# A nanobody against the helical face of ribonuclease VapC

The surface that this nanobody covered on ribonuclease VapC from Methylocystis was built from helices and the short loops between them. It mixed leucine, isoleucine and alanine side chains with exposed backbone, a glutamine and several acidic residues.

Target sequence: MFVDTSAIVAILCGEDDAAELAGRLASAERRFTSPVVRLEACMVLALKLDITPAQANALFEDFLDEAHVSITPINDKIGVLAVACFESYGKGRHPARLNLGDCLSYACAKAYRSALLFKEDDFSQTDVETTSARARNDPQS

Starting nanobody: DVQLQASGGGSVQAGGSLRLSCVASQNLSTVWLWGWYRQVPGSQRERVALIGKSITNYAGSVEGRFTISRDNAKNSIYLQMNNLKPEDSAVYYCRAQYWGNYWGQGTQVTVSS

Backbone model:
């Protein structure tokens, strides 16, 4: 399971769906994220909690340790997948409107054939395997 | 559900000290972030102090006068408030961010000149 920025921010800020996202995260056999998610999450945490980016990074490290989430590097093969993602789902090209970070998170999930954990509806209009709390479809096994 | 109980509020003269306590109803040893917030009537709650495993943070208005601390064995956090000013008068709320978001009921602090 790849853990996106929106899910991490929801958990660490204690948003309404934090407990549901945390439960889905805990049920995964493997959990990972990317260096881009670290930066994005730290920028949002610093703003939402009125702390420094260094303090936000300390919180992010606490999350990685306690939730057993690893960091996977972004290589050029993931970059190629991110370009293909942008062509198919990118902002200005598709209703999903994926930005830079979204395309890299999508590409990481695809590269490792993993589900994506996210809060926002951005990825729901893509072909990525999802564990989103905001998926509105009734489960069909 | 987790319940938080804040206590230790009261009335003091300016320059005085108070120690607030907040205890959780169950073990929260993996709490991501504890906090103290305060609110005066007609205003939004404002952050006073935060404590995590690796960080502490203070609002500029209280830095050097207030100290946040935690006791994991007692599932508790504390706010030591020194050199209190009339501007510090508010209802003080504790918060725990632990796989969810939990607030205490609040405790009144009143500082007279």
């Amino acid at each position: 399971m790849f853990v996106d920025t929106s899910a991490i921010v929801a958990i660490l800020c204690g948003e309404d769906d934090a407990a549901e996202l945390a439960g889905r995260l805990a049920s995964a056999e493997r959990r990972f994220t990317s260096p881009v998610v670290r930066l994005e999450a730290c920028m949002v945490l610093a703003l939402k909690l009125d702390i420094t980016p260094a303090q936000a990074n300390a919180l992010f490290e606490d999350f990685l340790d306690e939730a057993h989430v690893s960091i996977t590097p972004i290589n050029d093969k993931i970059g190629v997948l991110a370009v293909a993602c942008f062509e198919s789902y990118g902002k200005g090209r598709h209703p999903a409107r994926l930005n830079l970070g979204d395309c890299l998170s999508y590409a990481c999930a695809k590269a490792y054939r993993s589900a994506l954990l996210f809060k926002e509806d951005d990825f729901s209009q893509t072909d990525v395997e999802t564990t989103s709390a905001r998926a509105r479809n009734d489960p069909q096994s | 559900d987790v319940q938080l109980q804040a206590s230790g509020g009261g009335s003091v003269q300016a320059g005085g000290s108070l120690r607030l306590s907040c205890v959780a109803s169950q073990n929260l040893s993996t709490v991501w972030l504890w906090g103290w917030y305060r609110q005066v009537p007609g205003s939004q709650r404002e952050r006073v102090a935060l404590i995590g495993k690796s960080i502490t943070n203070y609002a500029g208005s209280v830095e050097g006068r207030f100290t946040i601390s935690r006791d994991n064995a007692k599932n508790s956090i504390y706010l030591q408030m020194n050199n209190l000013k009339p501007e510090d008068s508010a209802v003080y709320y504790c918060r725990a961010q632990y796989w969810g978001n939990y607030w205490g009921q609040g405790t009144q602090v009143t500082v007279s000149s």

Numbering runs sequentially along each chain, without an antibody numbering scheme, and CDR1 to CDR3 are the nanobody's variable loops. All structures and binding outcomes were computed, and none was measured. A script chose the mutations, making each variant from the best design so far.

## CDR2 and CDR3 at the target's helices

Relative to the starting design, Asn57Asp with Trp99Ile made the predicted interaction far weaker. In CDR2, Asp57 kept the hydrogen bond to target Gln55 but brought a negative charge. In CDR3, Trp99 had lain against target Ile11, Ala22, Leu25 and Ala67, whereas the smaller isoleucine rested on Ala19. Either change could have been responsible, and neither was kept.

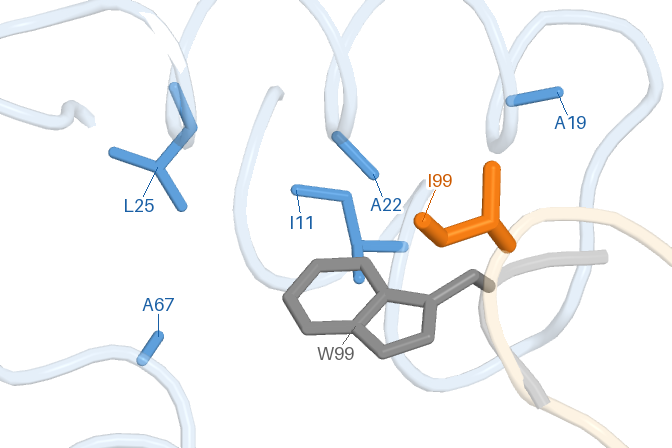
Trp99Ile near target Ile11, Ala19, Ala22, Leu25 and Ala67, with the old side chain gray, the new one orange and target residues blue. In every panel, a dashed line is a polar contact in that particular model; a bond that most other predictions lack is treated as absent in the text.

With Val31Ile, Ile55Val and Gln97Leu, the binder likely ranked alongside the starting design, which stayed in place. Position 31 had no lasting contact either way, and Val55 added target Ala58 to its contact with Gln55. Leu97 gave up glutamine's hydrogen bonds to the backbone of target Leu12 and Cys13 but reached Leu49, perhaps an even trade of polar for nonpolar contact.

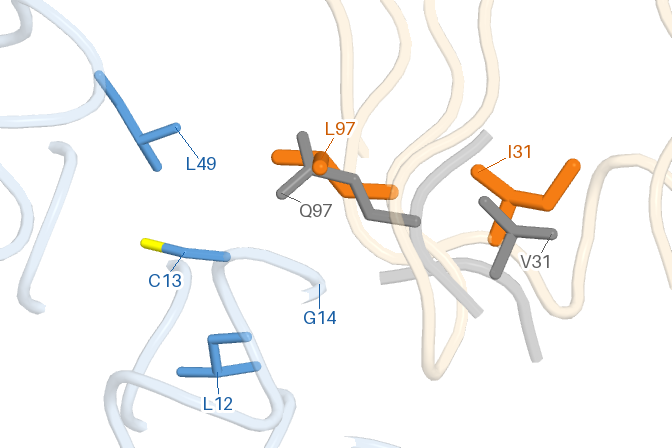
Gln97Leu and Val31Ile, with target Leu12, Cys13, Gly14 and Leu49.

Thr56Trp with Gly100Arg weakened the modelled association relative to the start. Residue 56 bonded to target Gln55 through its backbone, and the indole added no contact. Position 100 only grazed the target before and after, while binder Gln97 lost its hydrogen bond to target Cys13. The added bulk apparently bought nothing, and both mutations were dropped.

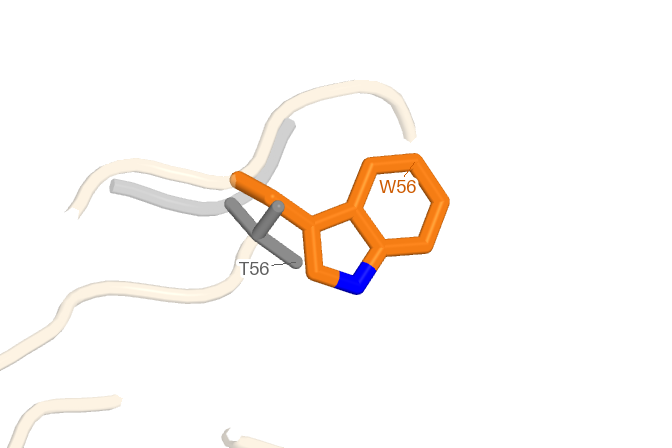
Thr56Trp, with no target residue close enough to be drawn.

Introducing Gln97Leu and Trp99Ile into the starting binder raised its predicted affinity. Leu97 kept contact with target Cys13 without the old hydrogen bonds, and Ile99 again exchanged tryptophan's broad footprint for Ala19. The backbone of binder Ser54 gained a hydrogen bond to target Asp62, although other contacts disappeared, including the salt bridge from binder Lys53 to target Glu66. The contacts did not readily explain the gain. Both mutations were carried forward.

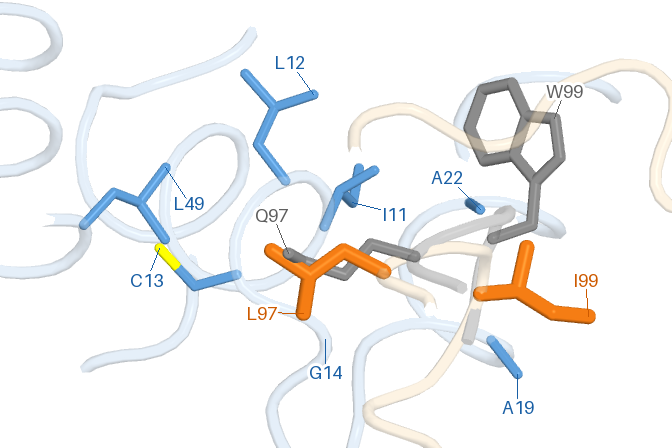
Trp99Ile and Gln97Leu, with target residues including Ile11, Cys13, Ala19, Ala22 and Leu49.

In the Asn57Asp variant, predicted recognition of the target was far poorer than in the new best design. Asn57 had touched and hydrogen-bonded to target Gln55, while aspartate only lay against Ile51. A plausible cause was repulsion from the nearby target Asp50. This single mutation was rejected, and it suggested that Asp57 had also harmed the first variant.

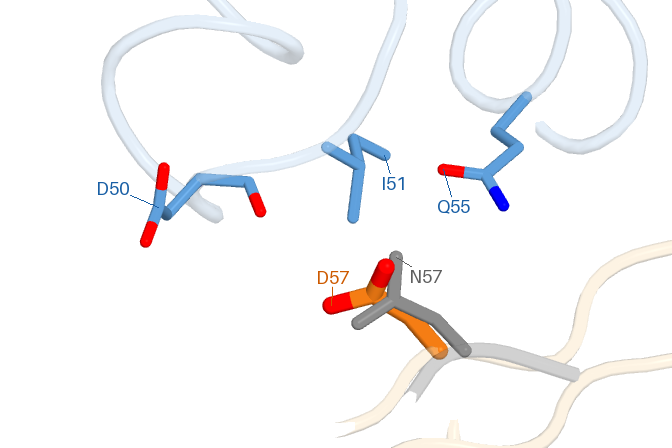
Asn57Asp beside target Asp50, Ile51 and Gln55.

Relative to the best design so far, Leu33Met, Lys53Tyr and Asn101Tyr made the computed interaction far weaker. Binder Leu33 had touched target Leu49, and binder Asn101 had touched Gly14. Lys53 had rested on target Asp62 and formed a salt bridge with Asp65, so removing its charge may have hurt. However, the variant could not be placed reliably on the target, leaving no new contacts to interpret.

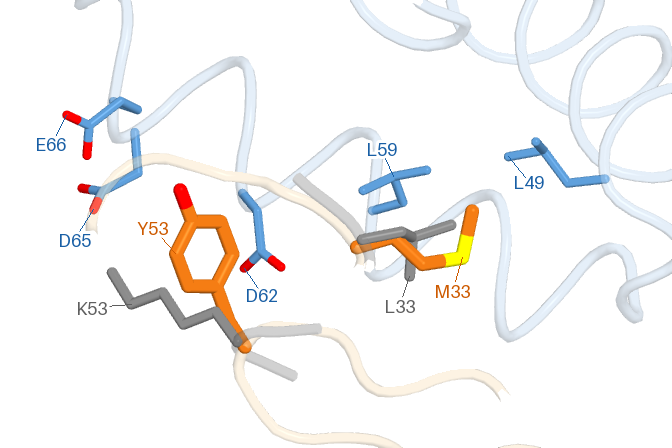
Lys53Tyr and Leu33Met laid onto the earlier design's pose, with target Leu49, Leu59, Asp62, Asp65 and Glu66.

With Asn57Phe and Leu97Tyr, the binder likely ranked far below the best design so far. Phenylalanine could not reproduce the amide's hydrogen bond to target Gln55, and tyrosine put a ring where leucine had met target Cys13. The binding geometry was again uncertain, and the two effects could not be separated.

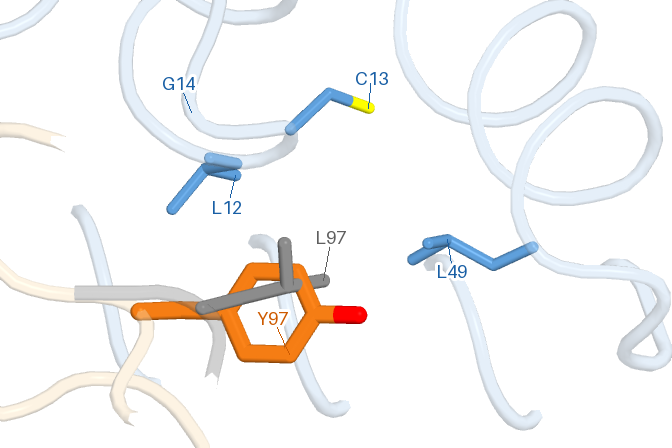
Leu97Tyr, with target Leu12, Cys13, Gly14 and Leu49.

Asn57Asp with Ile99Gly greatly weakened the predicted association. Glycine lost the packing against target Ala19, and binder Thr56 lost its backbone hydrogen bond to target Gln55. Asp57 itself still bonded to Gln55. Every variant with Asp57 had thus fared badly, with or without that bond, which pointed to its charge as the likelier problem.

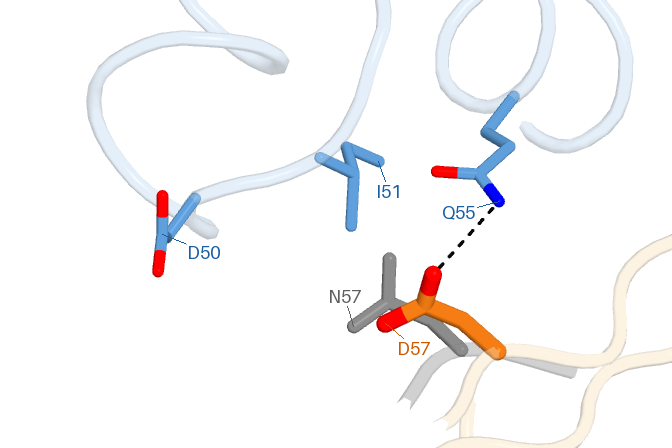
Asn57Asp, with target Asp50, Ile51 and Gln55.

## The Gly14 loop and the acidic helix facing CDR1

Introducing Asn101Asp into the binder, which still carried only Gln97Leu and Trp99Ile, raised its expected affinity. Aspartate stayed against target Gly14 and added a hydrogen bond between the two backbones. Since that bond did not involve the side chain, aspartate may have helped indirectly, by settling the end of CDR3. The mutation was kept.

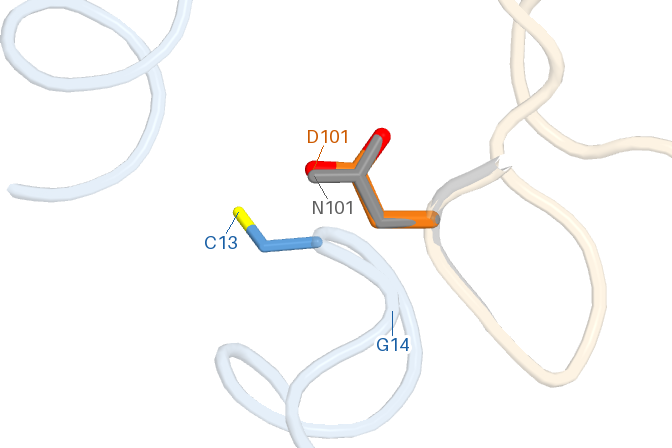
Asn101Asp beside target Cys13 and Gly14.

In the variant combining Thr30Pro, Trp32Val and Ile55Val, modelled recognition was better again. Pro30 largely withdrew from target Glu66, and Val32 gave up tryptophan's contacts with Ile11, Leu12, Phe63 and Glu66. Instead, binder Val31 settled against target Asp62 and Glu66, and binder Leu33 reached Leu49. Val55 kept target Gln55 and exchanged Ala58 for Leu59.

CDR1 may have found a better seat, although no single mutation could be credited. The gain came despite losing the salt bridge from Lys53 to target Asp65 and the new backbone bond to target Gly14. All three mutations were carried forward.

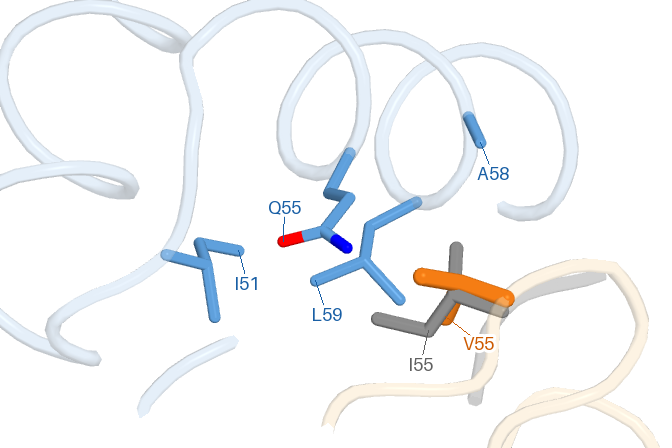
Ile55Val among target Ile51, Gln55, Ala58 and Leu59.

Relative to that design, Val31Gly, Leu33Val and Leu97Ile made the predicted interaction far weaker. Gly31 lost target Asp62 and only brushed Glu66, while Val33 lost Leu49 and scarcely reached Leu59. Ile97 still met target Cys13. Shortening the CDR1 side chains was therefore a plausible cause, though it was not isolated.

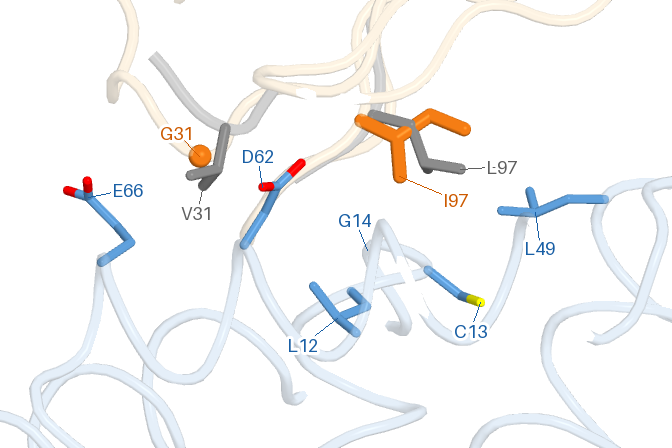
Leu97Ile and Val31Gly, with target residues including Cys13, Leu49, Asp62 and Glu66.

With Val31Tyr and Asp101Glu, the binder likely ranked below the best design so far. Tyr31 retained target Asp62 and Glu66 and added a hydrogen bond to Asp65. The longer Glu101, however, nearly lost target Gly14, and binder Lys53 traded packing against Asp62 for a salt bridge with Asp65. The new polar contacts apparently did not cover the losses.

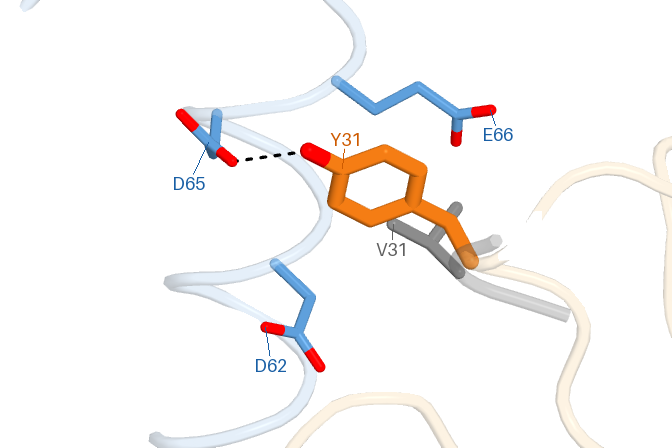
Val31Tyr beside target Asp62, Asp65 and Glu66.

## CDR3 against target Ile11, Leu12 and Cys13

In the Tyr98Gly variant, computed recognition was far poorer. The ring had covered target Ile11 and Leu12, whereas glycine made only glancing contact with Ile11 and Gly14. Binder Val31 also lost target Asp62 and Glu66, and binder Leu33 lost Leu49. The tyrosine therefore seemed both to bury nonpolar surface and to help hold CDR1 in position.

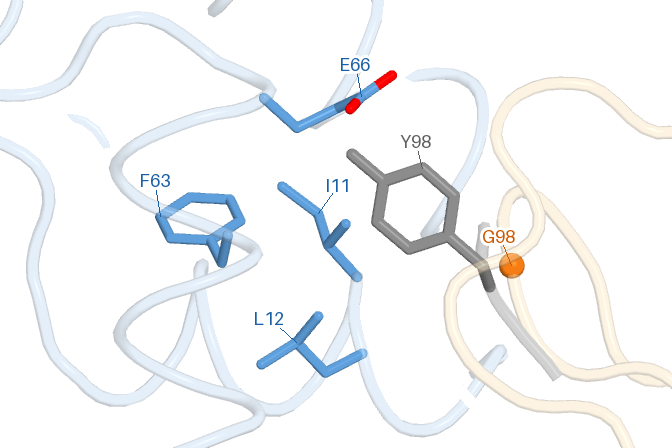
Tyr98Gly, with target Ile11, Leu12, Phe63 and Glu66.

Relative to the best design so far, Leu97Ala greatly weakened the modelled association. Alanine lost target Cys13 and only skimmed Ile11, and the nanobody shifted. Binder Val32 now met target Leu12, Asp62 and Phe63, while binder Val31 and Leu33 lost contacts. Leucine, like the original glutamine, may have served as a spacer that a methyl group was too short to replace.

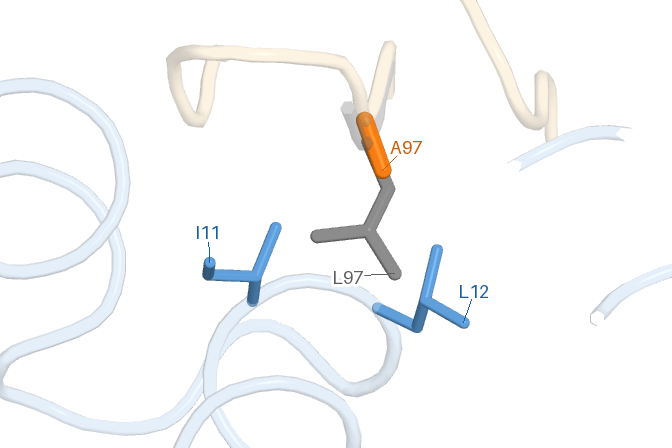
Leu97Ala near target Ile11 and Leu12, with the old binder laid onto the new pose.

## CDR2 along the helix from target Gln55 to Asp62

Introducing Ser54Leu into the binder sharply lowered its predicted affinity. Serine had hydrogen-bonded to target Asp62 through both backbone and hydroxyl. No dependable placement emerged for the variant, but replacing a small donor with a bulky hydrocarbon beside a carboxylate was a likely cause.

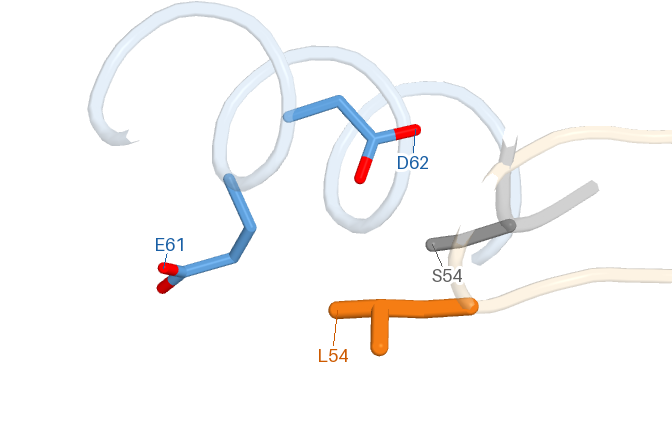
Ser54Leu, with target Glu61 and Asp62.

Relative to the best design so far, Val55Phe with Leu97Tyr made the predicted interaction weaker. Both rings kept the old contacts, with Phe55 adding target Ala58 and Tyr97 adding Leu49. Yet binder Ser54 lost its backbone hydrogen bond to target Asp62, suggesting that the extra bulk disturbed the fit of CDR2. Neither mutation was kept.

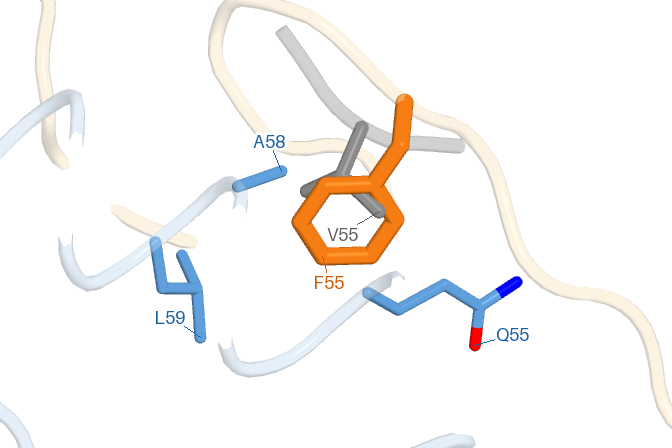
Val55Phe beside target Gln55, Ala58 and Leu59.

## The interface as a whole

The best design overall carried Thr30Pro, Trp32Val, Ile55Val, Gln97Leu, Trp99Ile and Asn101Asp. It was predicted to bind far better than the start, and its interface was modelled with confidence.

Final nanobody: DVQLQASGGGSVQAGGSLRLSCVASQNLSPVVLWGWYRQVPGSQRERVALIGKSVTNYAGSVEGRFTISRDNAKNSIYLQMNNLKPEDSAVYYCRALYIGDYWGQGTQVTVSS

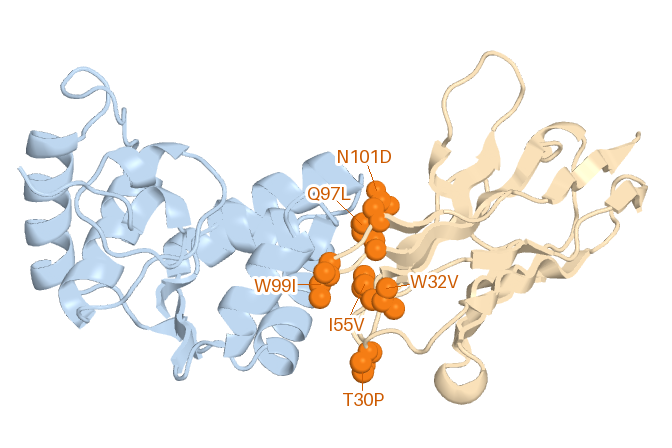
The final complex, with the target pale blue, the binder pale orange and side chains that differ from the start as orange spheres.

The predictions favored a nonpolar CDR3 contact surface, with Leu97 on target Cys13, Tyr98 over Ile11 and Leu12, and Ile99 against Ala18, Ala19 and Ala22, its backbone bonded to that of Ile11. Next to target Gly14, they preferred aspartate to asparagine at position 101. In CDR2 they favored small, neutral hydrogen-bonding side chains, with Ser54 for target Asp62 and Asn57 for target Gln55. Modest aliphatic residues at binder positions 31, 33 and 55 completed the packing, though that evidence came from combined mutations. Binder Lys53 faced target Asp62, and the untested framework residue Arg47 formed a salt bridge with target Asp50.

The clearest changes to avoid were aspartate at binder position 57, leucine at 54, and truncation of 97 or 98. Every variant that introduced an aromatic ring also ranked lower, although each carried more than one mutation. Overall, the predictions favored side chains sized to preserve the fit of the neighboring loops over larger ones that simply reached more of the target.